The target is a cyclic nucleotide-binding domain-containing protein from the FCB group.

Target sequence: MHRKFLDNLTDVERTEFISKCEKKVFLAGTEIVTKDDTSRVMYIIKTGSATASDSWDEDSVPLAIFSEWDVFGEMSFLDGSPRSATVKATEDSVVYSIEWDSFIELIESSPVITTKILLSLVKILINRLQFIDMAFTTIAVANRDMKKIVTEMRRFHKG

Starting binder: SKISKKLRELLDELDDAVKGNDPSKIIAILEPLEELIKDSDDFSKDEIKIILKLLAVVVDILK

Here is the predicted structure of the unmutated complex.
């Protein structure tokens, strides 16, 4: 069973954290986050799914796929940088969102909760990189033509 | 890989320390975690920077 973003919170802590979030609904195909926008908002999928891409041409490959209880938008949330990719709802979705200013208030009022959230973000970032490396290795072993593609992607990523 | 195994071990220890609400143990685990991440070729420079910033914030909260 995959560990999800909020799994290290108790039920009470999770309820308190969610109470600081806004609940938003996105129909399939609508944008949740737009590339190059500046916003310090982090999103958690309650139901549904979403896909990140930096282009939507017919030849584009998604950068990431998000399912229930996955987090996205965390990089801009944490450092204020412009959004690196557009994220669209892949199906009708309900998400929780939290603004940076609300999170800062939570640090002072609920430091145990925010510590757990921050450490979960660290683990999510670390695990995404380890998963990508393992997935590329598995694909390369199983498929000679895909090995060329995986090698090109790893070379680009490690730049 | 050796880095992935050691990193996974530290994250497991961190999970236990977090569940036990033990600030001193959490801080003690974060130091070797930072060292492993700083020296890793597996992370991009931007990702290393964000992870280290998050860990510094956690230390500030716990102290």
């Amino acid at each position: 069973m995959h560990r999800k973003f909020l799994d290290n919170l108790t039920d009470v802590e999770r309820t308190e954290f969610i109470s600081k979030c806004e609940k938003k609904v996105f129909l399939a195909g609508t944008e949740i986050v737009t590339k190059d926008d500046t916003s310090r908002v982090m999103y958690i999928i309650k139901t549904g799914s979403a896909t990140a891409s930096d282009s939507w041409d017919e030849d584009s490959v998604p950068l990431a796929i998000f399912s229930e209880w996955d987090v996205f938008g965390e990089m801009s949330f944490l450092d204020g940088s412009p959004r690196s990719a557009t994220v669209k709802a892949t199906e009708d979705s309900v998400v929780y969102s939290i603004e940076w200013d609300s999170f800062i208030e939570l640090i002072e009022s609920s430091p145990v909760i925010t510590t757990k959230i921050l450490l979960s973000l660290v683990k999510i970032l670390i695990n995404r990189l380890q998963f990508i490396d393992m997935a590329f290795t598995t694909i390369a072993v199983a498929n000679r033509d895909m090995k060329k593609i995986v090698t090109e992607m790893r070379r680009f990523h490690k730049g | 890989s050796k880095i992935s195994k050691k990193l996974r071990e530290l994250l497991d220890e961190l999970d236990d320390a977090v569940k036990g609400n033990d600030p001193s143990k959490i801080i003690a685990i974060l130091e070797p975690l930072e060292e492993l991440i700083k020296d890793s070729d597996d992370f991009s420079k931007d990702e290393i920077k964000i992870i280290l910033k998050l860990l510094a914030v956690v230390v500030d909260i716990l102290k």

All structures and binding outcomes here are computed, not measured.

## Mutant 1

In p.Val18Thr/p.Phe43Leu/p.Leu54Asp/p.Val58Ser, the original binder residues touch target Lys116, Leu129, Leu78/Val122 and Leu118/Leu119, respectively. The binder ends up with worse predicted binding than the start, which remains the working design. No reliable pose emerges, plausibly because Asp and Ser are costly to bury against hydrocarbon.

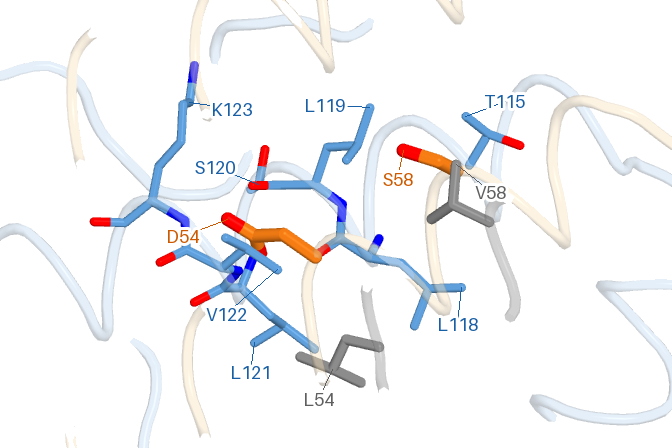
Replacements p.Leu54Asp/p.Val58Ser overlaid on the earlier pose, with old side chains gray, new ones orange and target residues, including Leu118, Leu119 and Val122, blue. Throughout, dashed lines are the polar contacts of just the one model drawn; the text goes by what most predictions agree on, which may be fewer bonds.

## Mutant 2

Next, p.Leu14Gln/p.Asp41Glu/p.Leu54Val/p.Leu55Ala changes leucines resting on target Leu119, Leu78 and Val122, plus a loop aspartate grazing target Lys158. With these introduced, predicted affinity falls. The binder cannot be placed confidently, and smaller or more polar side chains probably thin its hydrophobic face.

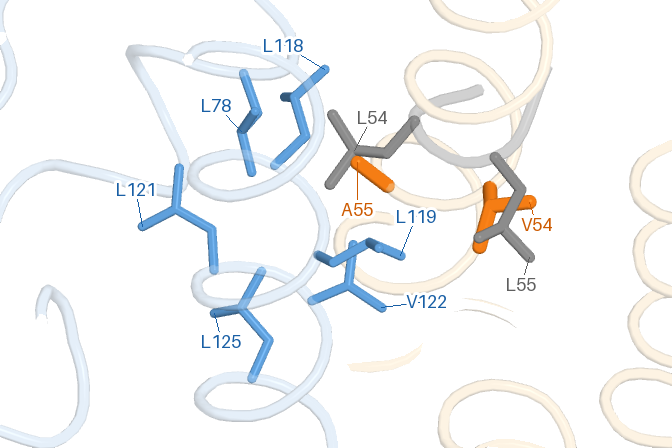
Replacements p.Leu54Val/p.Leu55Ala beside target Leu78 and Val122.

## Mutant 3

The valines replaced in p.Val18Ala/p.Val58Gln lie against target Lys116 and Leu118/Leu119. Modeling suggests that the pair loosens binding relative to the working design. The pose is uncertain. A polar group facing leucines is again a suspect, though Ala18 may contribute.

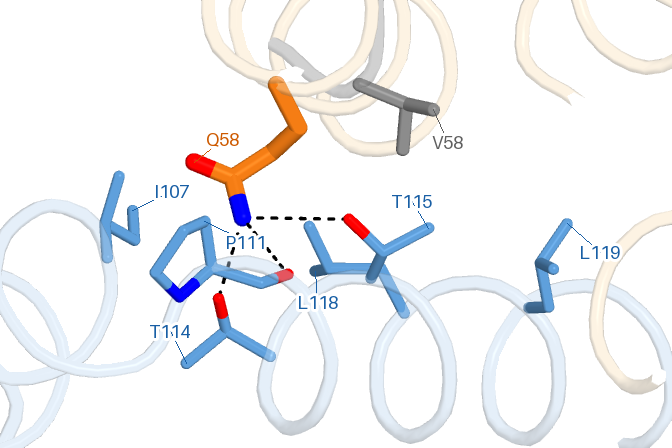
Replacement p.Val58Gln near target Leu118 and Leu119.

## Mutant 4

In p.Lys19Glu/p.Ile61Val, the old lysine sits near the like-charged target Arg3, and the isoleucine meets target Ile107 and Pro111. The binder is predicted to end up binding worse, with no dependable pose. Reversing the charge should ease repulsion, so lost packing at binder position 61 may outweigh that benefit.

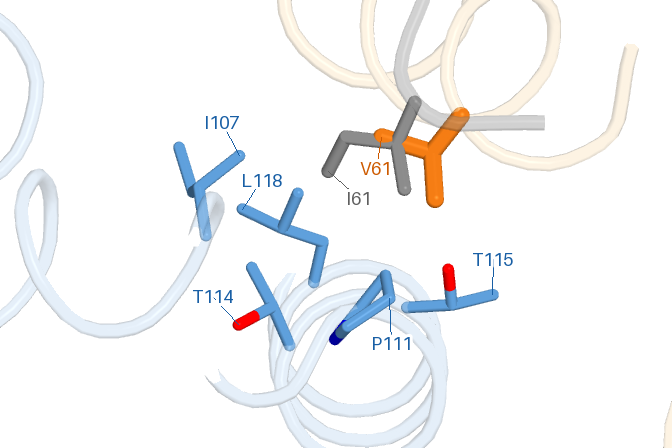
Replacement p.Ile61Val beside target Ile107 and Pro111.

## Mutant 5

On the binder's first helix, p.Ser4Pro/p.Asp15Ser replaces a serine brushing target Gln130 and an aspartate salt-bridged to target Lys123. With both introduced, computed affinity drops. No clear pose results, but serine cannot keep the salt bridge, and proline might disturb the helix.

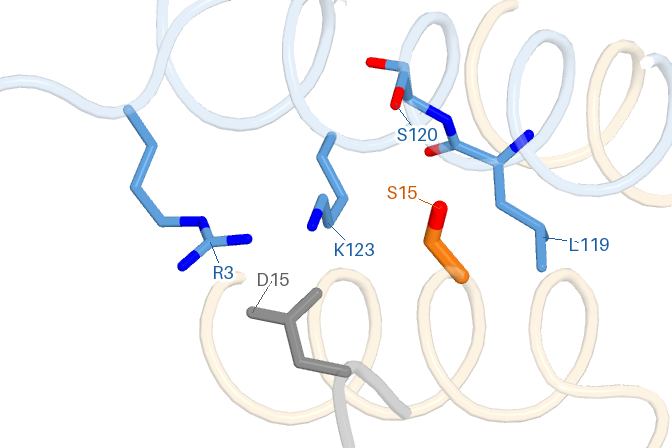
Replacement p.Asp15Ser overlaid on the earlier pose, near target Lys123.

## Mutant 6

The pair p.Asp41Glu/p.Val57His alters a glancing contact with target Lys158 and a closer one with target Leu118. Modeling suggests looser binding and leaves the placement unresolved. Histidine's polar ring may suit that leucine poorly, although its effect is not isolated.

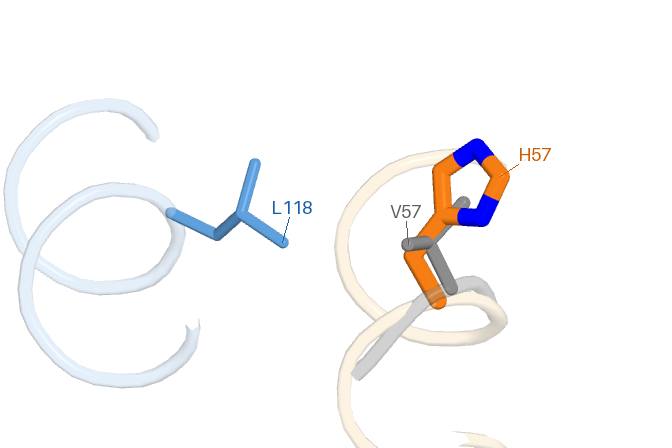
Replacement p.Val57His beside target Leu118.

## Mutant 7

In p.Lys19Arg/p.Ile61Leu/p.Leu62Ala, the old residues respectively approach target Arg3, contact Ile107/Pro111 and skim Thr115. Predicted binding ends up worse, without a trustworthy pose. Arginine keeps the positive charge, while the other replacements possibly spoil the fit at the end of the third helix.

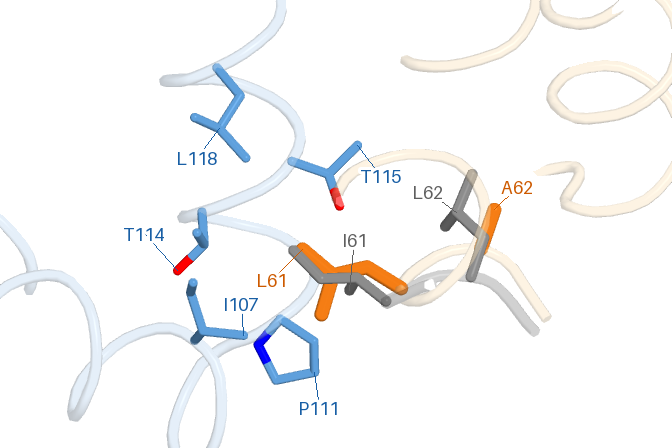
Replacements p.Ile61Leu/p.Leu62Ala near target Ile107, Pro111 and Thr115.

## Mutant 8

Before p.Ser4Arg/p.Ser44Lys/p.Asp46Arg/p.Val58Ile, binder Ser4 grazes target Gln130, and binder Val58 rests on target Leu118 and Leu119. The other two have no lasting contact. With all four introduced, predicted affinity rises, and this becomes the working design.

Binder Arg4 now reaches target Met134, Lys44 meets target Leu129, and Ile58 retains target Leu118. Binder Arg46 lies against target Met75, forms a salt bridge with Asp79 and hydrogen-bonds to Ser81. Long basic side chains likely help by offering both a hydrocarbon stem and a charged tip, though no single replacement can take the credit.

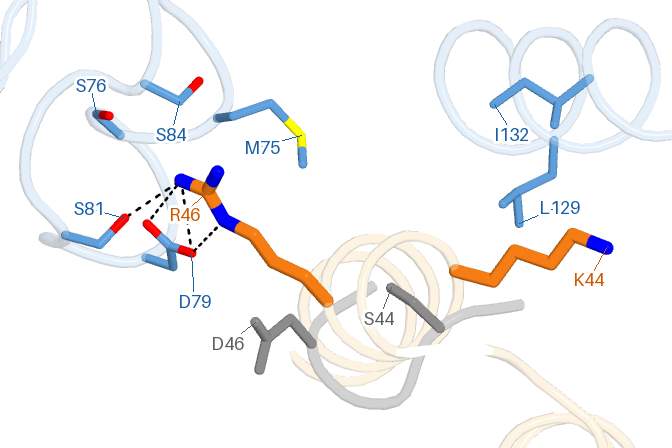
Replacements p.Ser44Lys/p.Asp46Arg with target Met75, Asp79, Ser81 and Leu129.

## Mutant 9

In p.Glu47Pro/p.Ile50Ser, the old glutamate pairs with target Arg128 and touches Met75 and Leu129, while the isoleucine contacts target Met75, Leu78, Asp79 and Leu125. The modeled complex suggests looser binding than the working design.

The pose shifts, Pro47 keeps only target Met75, and Ser50 scarcely reaches target Leu78 and Asp79. Losing both a salt bridge and packing is the likely cause.

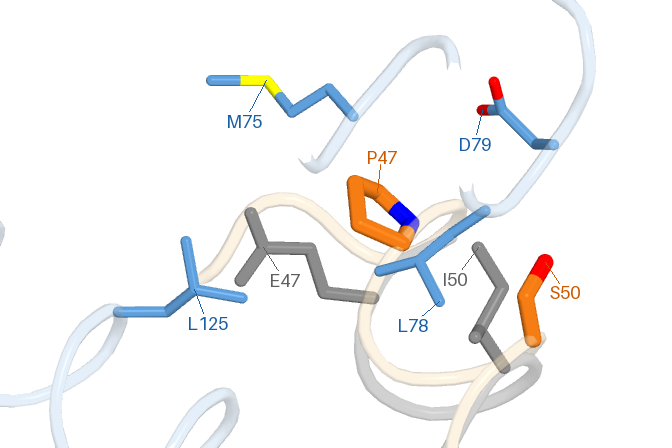
Replacements p.Glu47Pro/p.Ile50Ser near target Met75, Leu78 and Asp79, with the old binder overlaid on the new pose.

## Mutant 10

The set p.Arg4Phe/p.Glu47Asp/p.Ile51Val/p.Lys53Arg changes residues whose target partners include Met134, Arg128, Leu125/Ile126 and the Leu78 backbone, respectively. Predicted binding ends up far worse, and no convincing pose remains. Even conservative replacements alter reach, so Asp47 and Val51 may fall short of their partners.

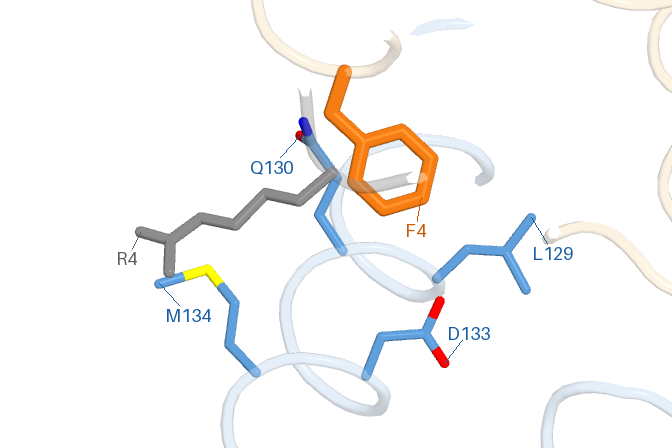
Replacement p.Arg4Phe near target Gln130, Asp133 and Met134.

## Mutant 11

In p.Ile50Val/p.Ile51Glu/p.Val57Leu, the old residues occupy the target's Met75 patch, Leu125/Ile126 and Leu118. With these introduced, computed affinity falls.

Binder Val50 and Leu57 keep those partners, Glu51 lies against target Val122 and Leu125, and binder Asp15 loses its salt bridge. A carboxylate among nonpolar side chains seems the likeliest problem.

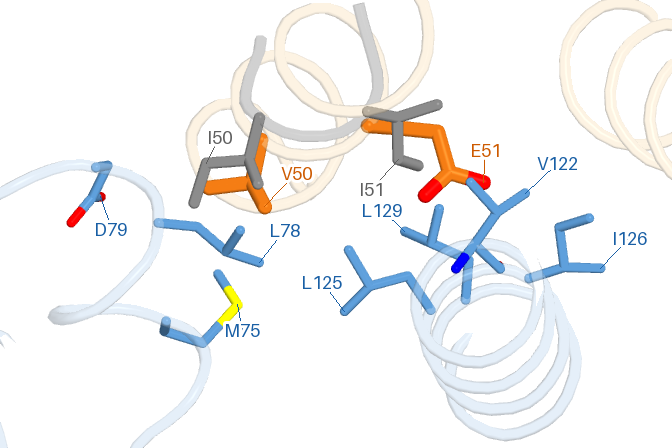
Replacements p.Ile50Val/p.Ile51Glu beside target Met75, Val122 and Leu125.

## Mutant 12

Before p.Arg8Lys/p.Leu55Gln/p.Val57Ala, the arginine skims target Gln130, while the leucine and valine cover target Val122 and Leu118. Modeling suggests that the mutant binds more loosely. Its placement is uncertain, but glutamine and alanine presumably cover that greasy surface less well.

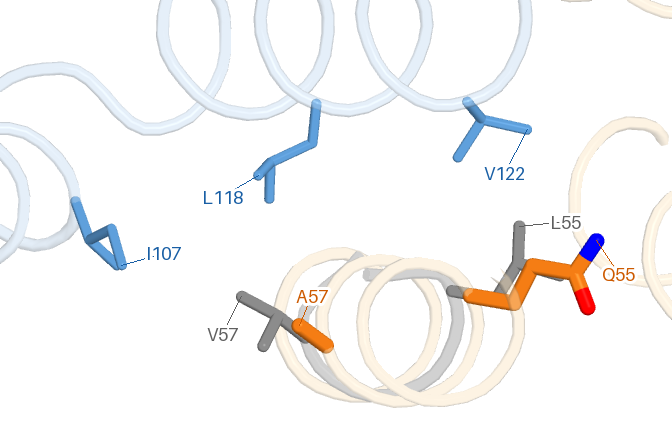
Replacements p.Leu55Gln/p.Val57Ala near target Leu118 and Val122.

## Mutant 13

In p.Arg8Lys/p.Leu14Gly/p.Leu55Gly/p.Ile61Ala, the same arginine changes alongside residues touching target Leu119/Val122, Val122 and Ile107/Pro111/Thr114. The binder is predicted to end up binding far worse, with no reliable pose. Glycine removes packing and favors helices poorly, so both interface and fold may suffer.

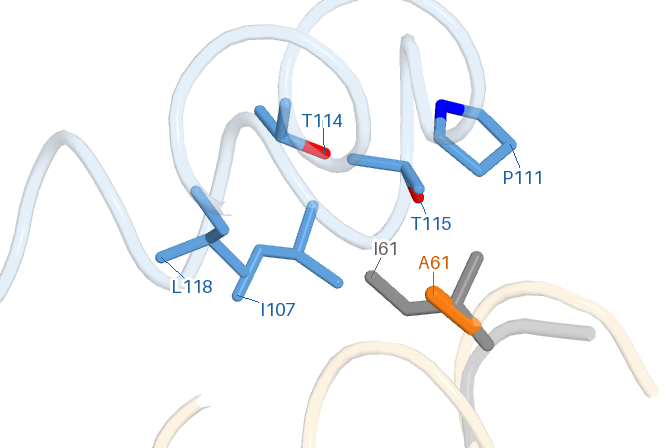
Replacement p.Ile61Ala beside target Ile107, Pro111 and Thr114.

## Mutant 14

The pair p.Ile50Leu/p.Leu54Ala replaces the isoleucine at the target's Met75 patch and a leucine touching target Leu78, Leu121 and Val122. With both introduced, predicted affinity rises, and they join the working design.

Leu50 contacts target Met75, Asp79 and Leu125, while Ala54 makes only faint contact. Binder Arg4 gains target Asp133, and binder Asp41 and Phe43 gain target Phe136. A small, uncharged, helix-favoring residue at 54 may let the binder settle differently, though Leu50 could equally be responsible.

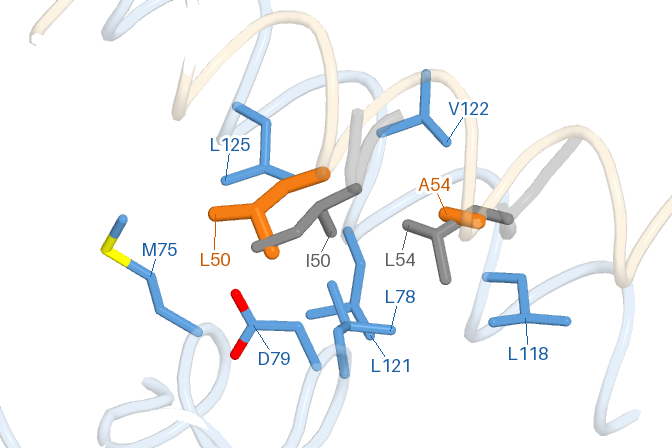
Replacements p.Ile50Leu/p.Leu54Ala with target Met75, Leu78, Val122 and Leu125.

## Mutant 15

In p.Asn21Gly/p.Pro23Val/p.Val57Leu, only the old valine has a steady target partner, Leu118. The modeled complex suggests tighter binding, so all three are carried forward.

Leu57 spans target Trp100 and Leu118, plausibly burying more nonpolar surface. Binder Gly21 and Val23 make no lasting contact but could affect the fold. Leu57 also appears in mutant 11, where its companions may mask any benefit.

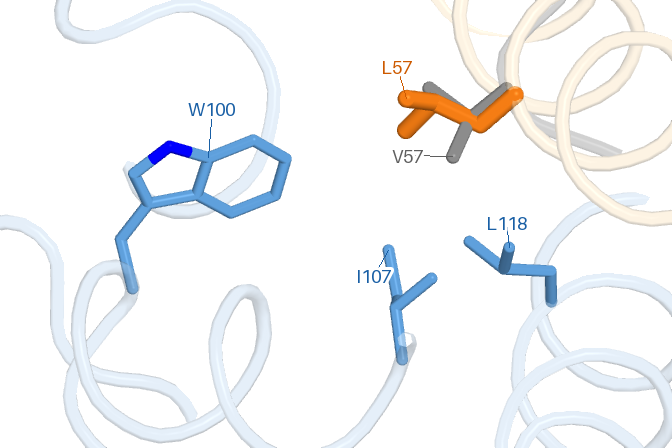
Replacement p.Val57Leu near target Trp100, Ile107 and Leu118.

## Mutant 16

Before p.Phe43Pro/p.Glu47Pro/p.Lys53Ile, binder Phe43 no longer has a steady contact, and Glu47 pairs with target Arg128. Binder Lys53 hydrogen-bonds to the target's Leu78 backbone, near target Arg40. Predicted binding ends up far worse.

Pro43 remains unengaged, Pro47 touches only target Leu129, and Ile53 meets target Asp79. Both polar links disappear, and two prolines probably distort the third helix.

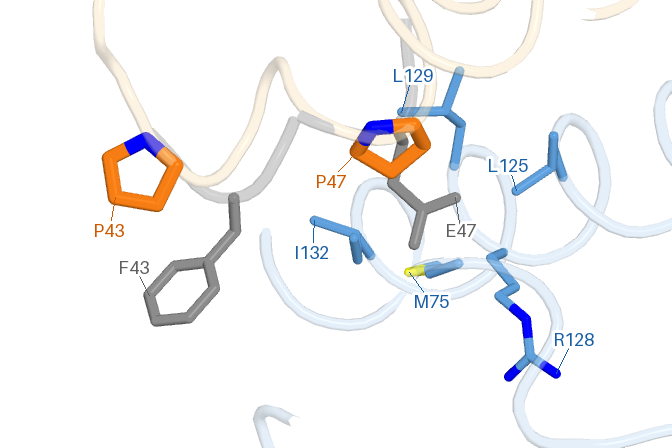
Replacements p.Phe43Pro/p.Glu47Pro near target Arg128, Leu129 and Ile132.

## Mutant 17

In p.Leu30Lys/p.Ile48Val, the second-helix leucine has no stable target contact, and the isoleucine rests on target Leu129. With the pair introduced, computed affinity falls sharply.

Val48 only grazes target Leu129, and binder Arg4 loses contacts with target Gln130 and Asp133, although other first-helix contacts form. These changes hardly explain so large a drop. Lys30, still off the interface, may destabilize the binder's core.

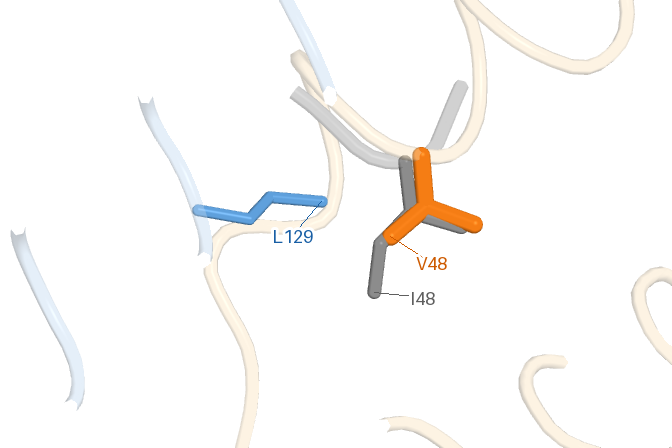
Replacement p.Ile48Val beside target Leu129.

## What the predictions favor

The best design overall is mutant 15, predicted to bind far better than the start.

Final binder: SKIRKKLRELLDELDDAVKGGDVSKIIAILEPLEELIKDSDDFKKREIKLILKALALIVDILK

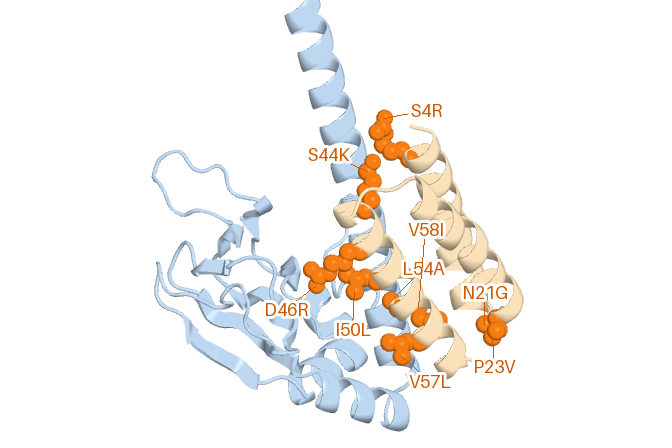
The final complex, with the target pale blue, the binder pale orange and side chains that differ from the start as orange spheres.

The predictions favor a continuous aliphatic face against target Leu118, Leu119, Val122, Leu125, Ile126 and Leu129. The binder supplies it through Leu7, Leu11, Leu14 and Val18 on its first helix, and Ile48, Leu50, Ile51, Leu55, Leu57 and Ile58 on its third. Binder Ile61 extends it to target Ile107 and Pro111. Position 54 can be as small as alanine, at least alongside Leu50.

Around that face, the models favor complementary charges: binder Arg4 and Lys44 with target Asp133, Arg46 with target Asp79, Glu47 with target Arg128, and Asp15 with target Lys123.

They disfavor polar or charged residues within the nonpolar face, smaller side chains at binder positions 14, 55 and 61, proline or glycine in the contacting helices, and possibly charge at position 30. Since every mutant combines replacements, these preferences for individual positions remain inferences.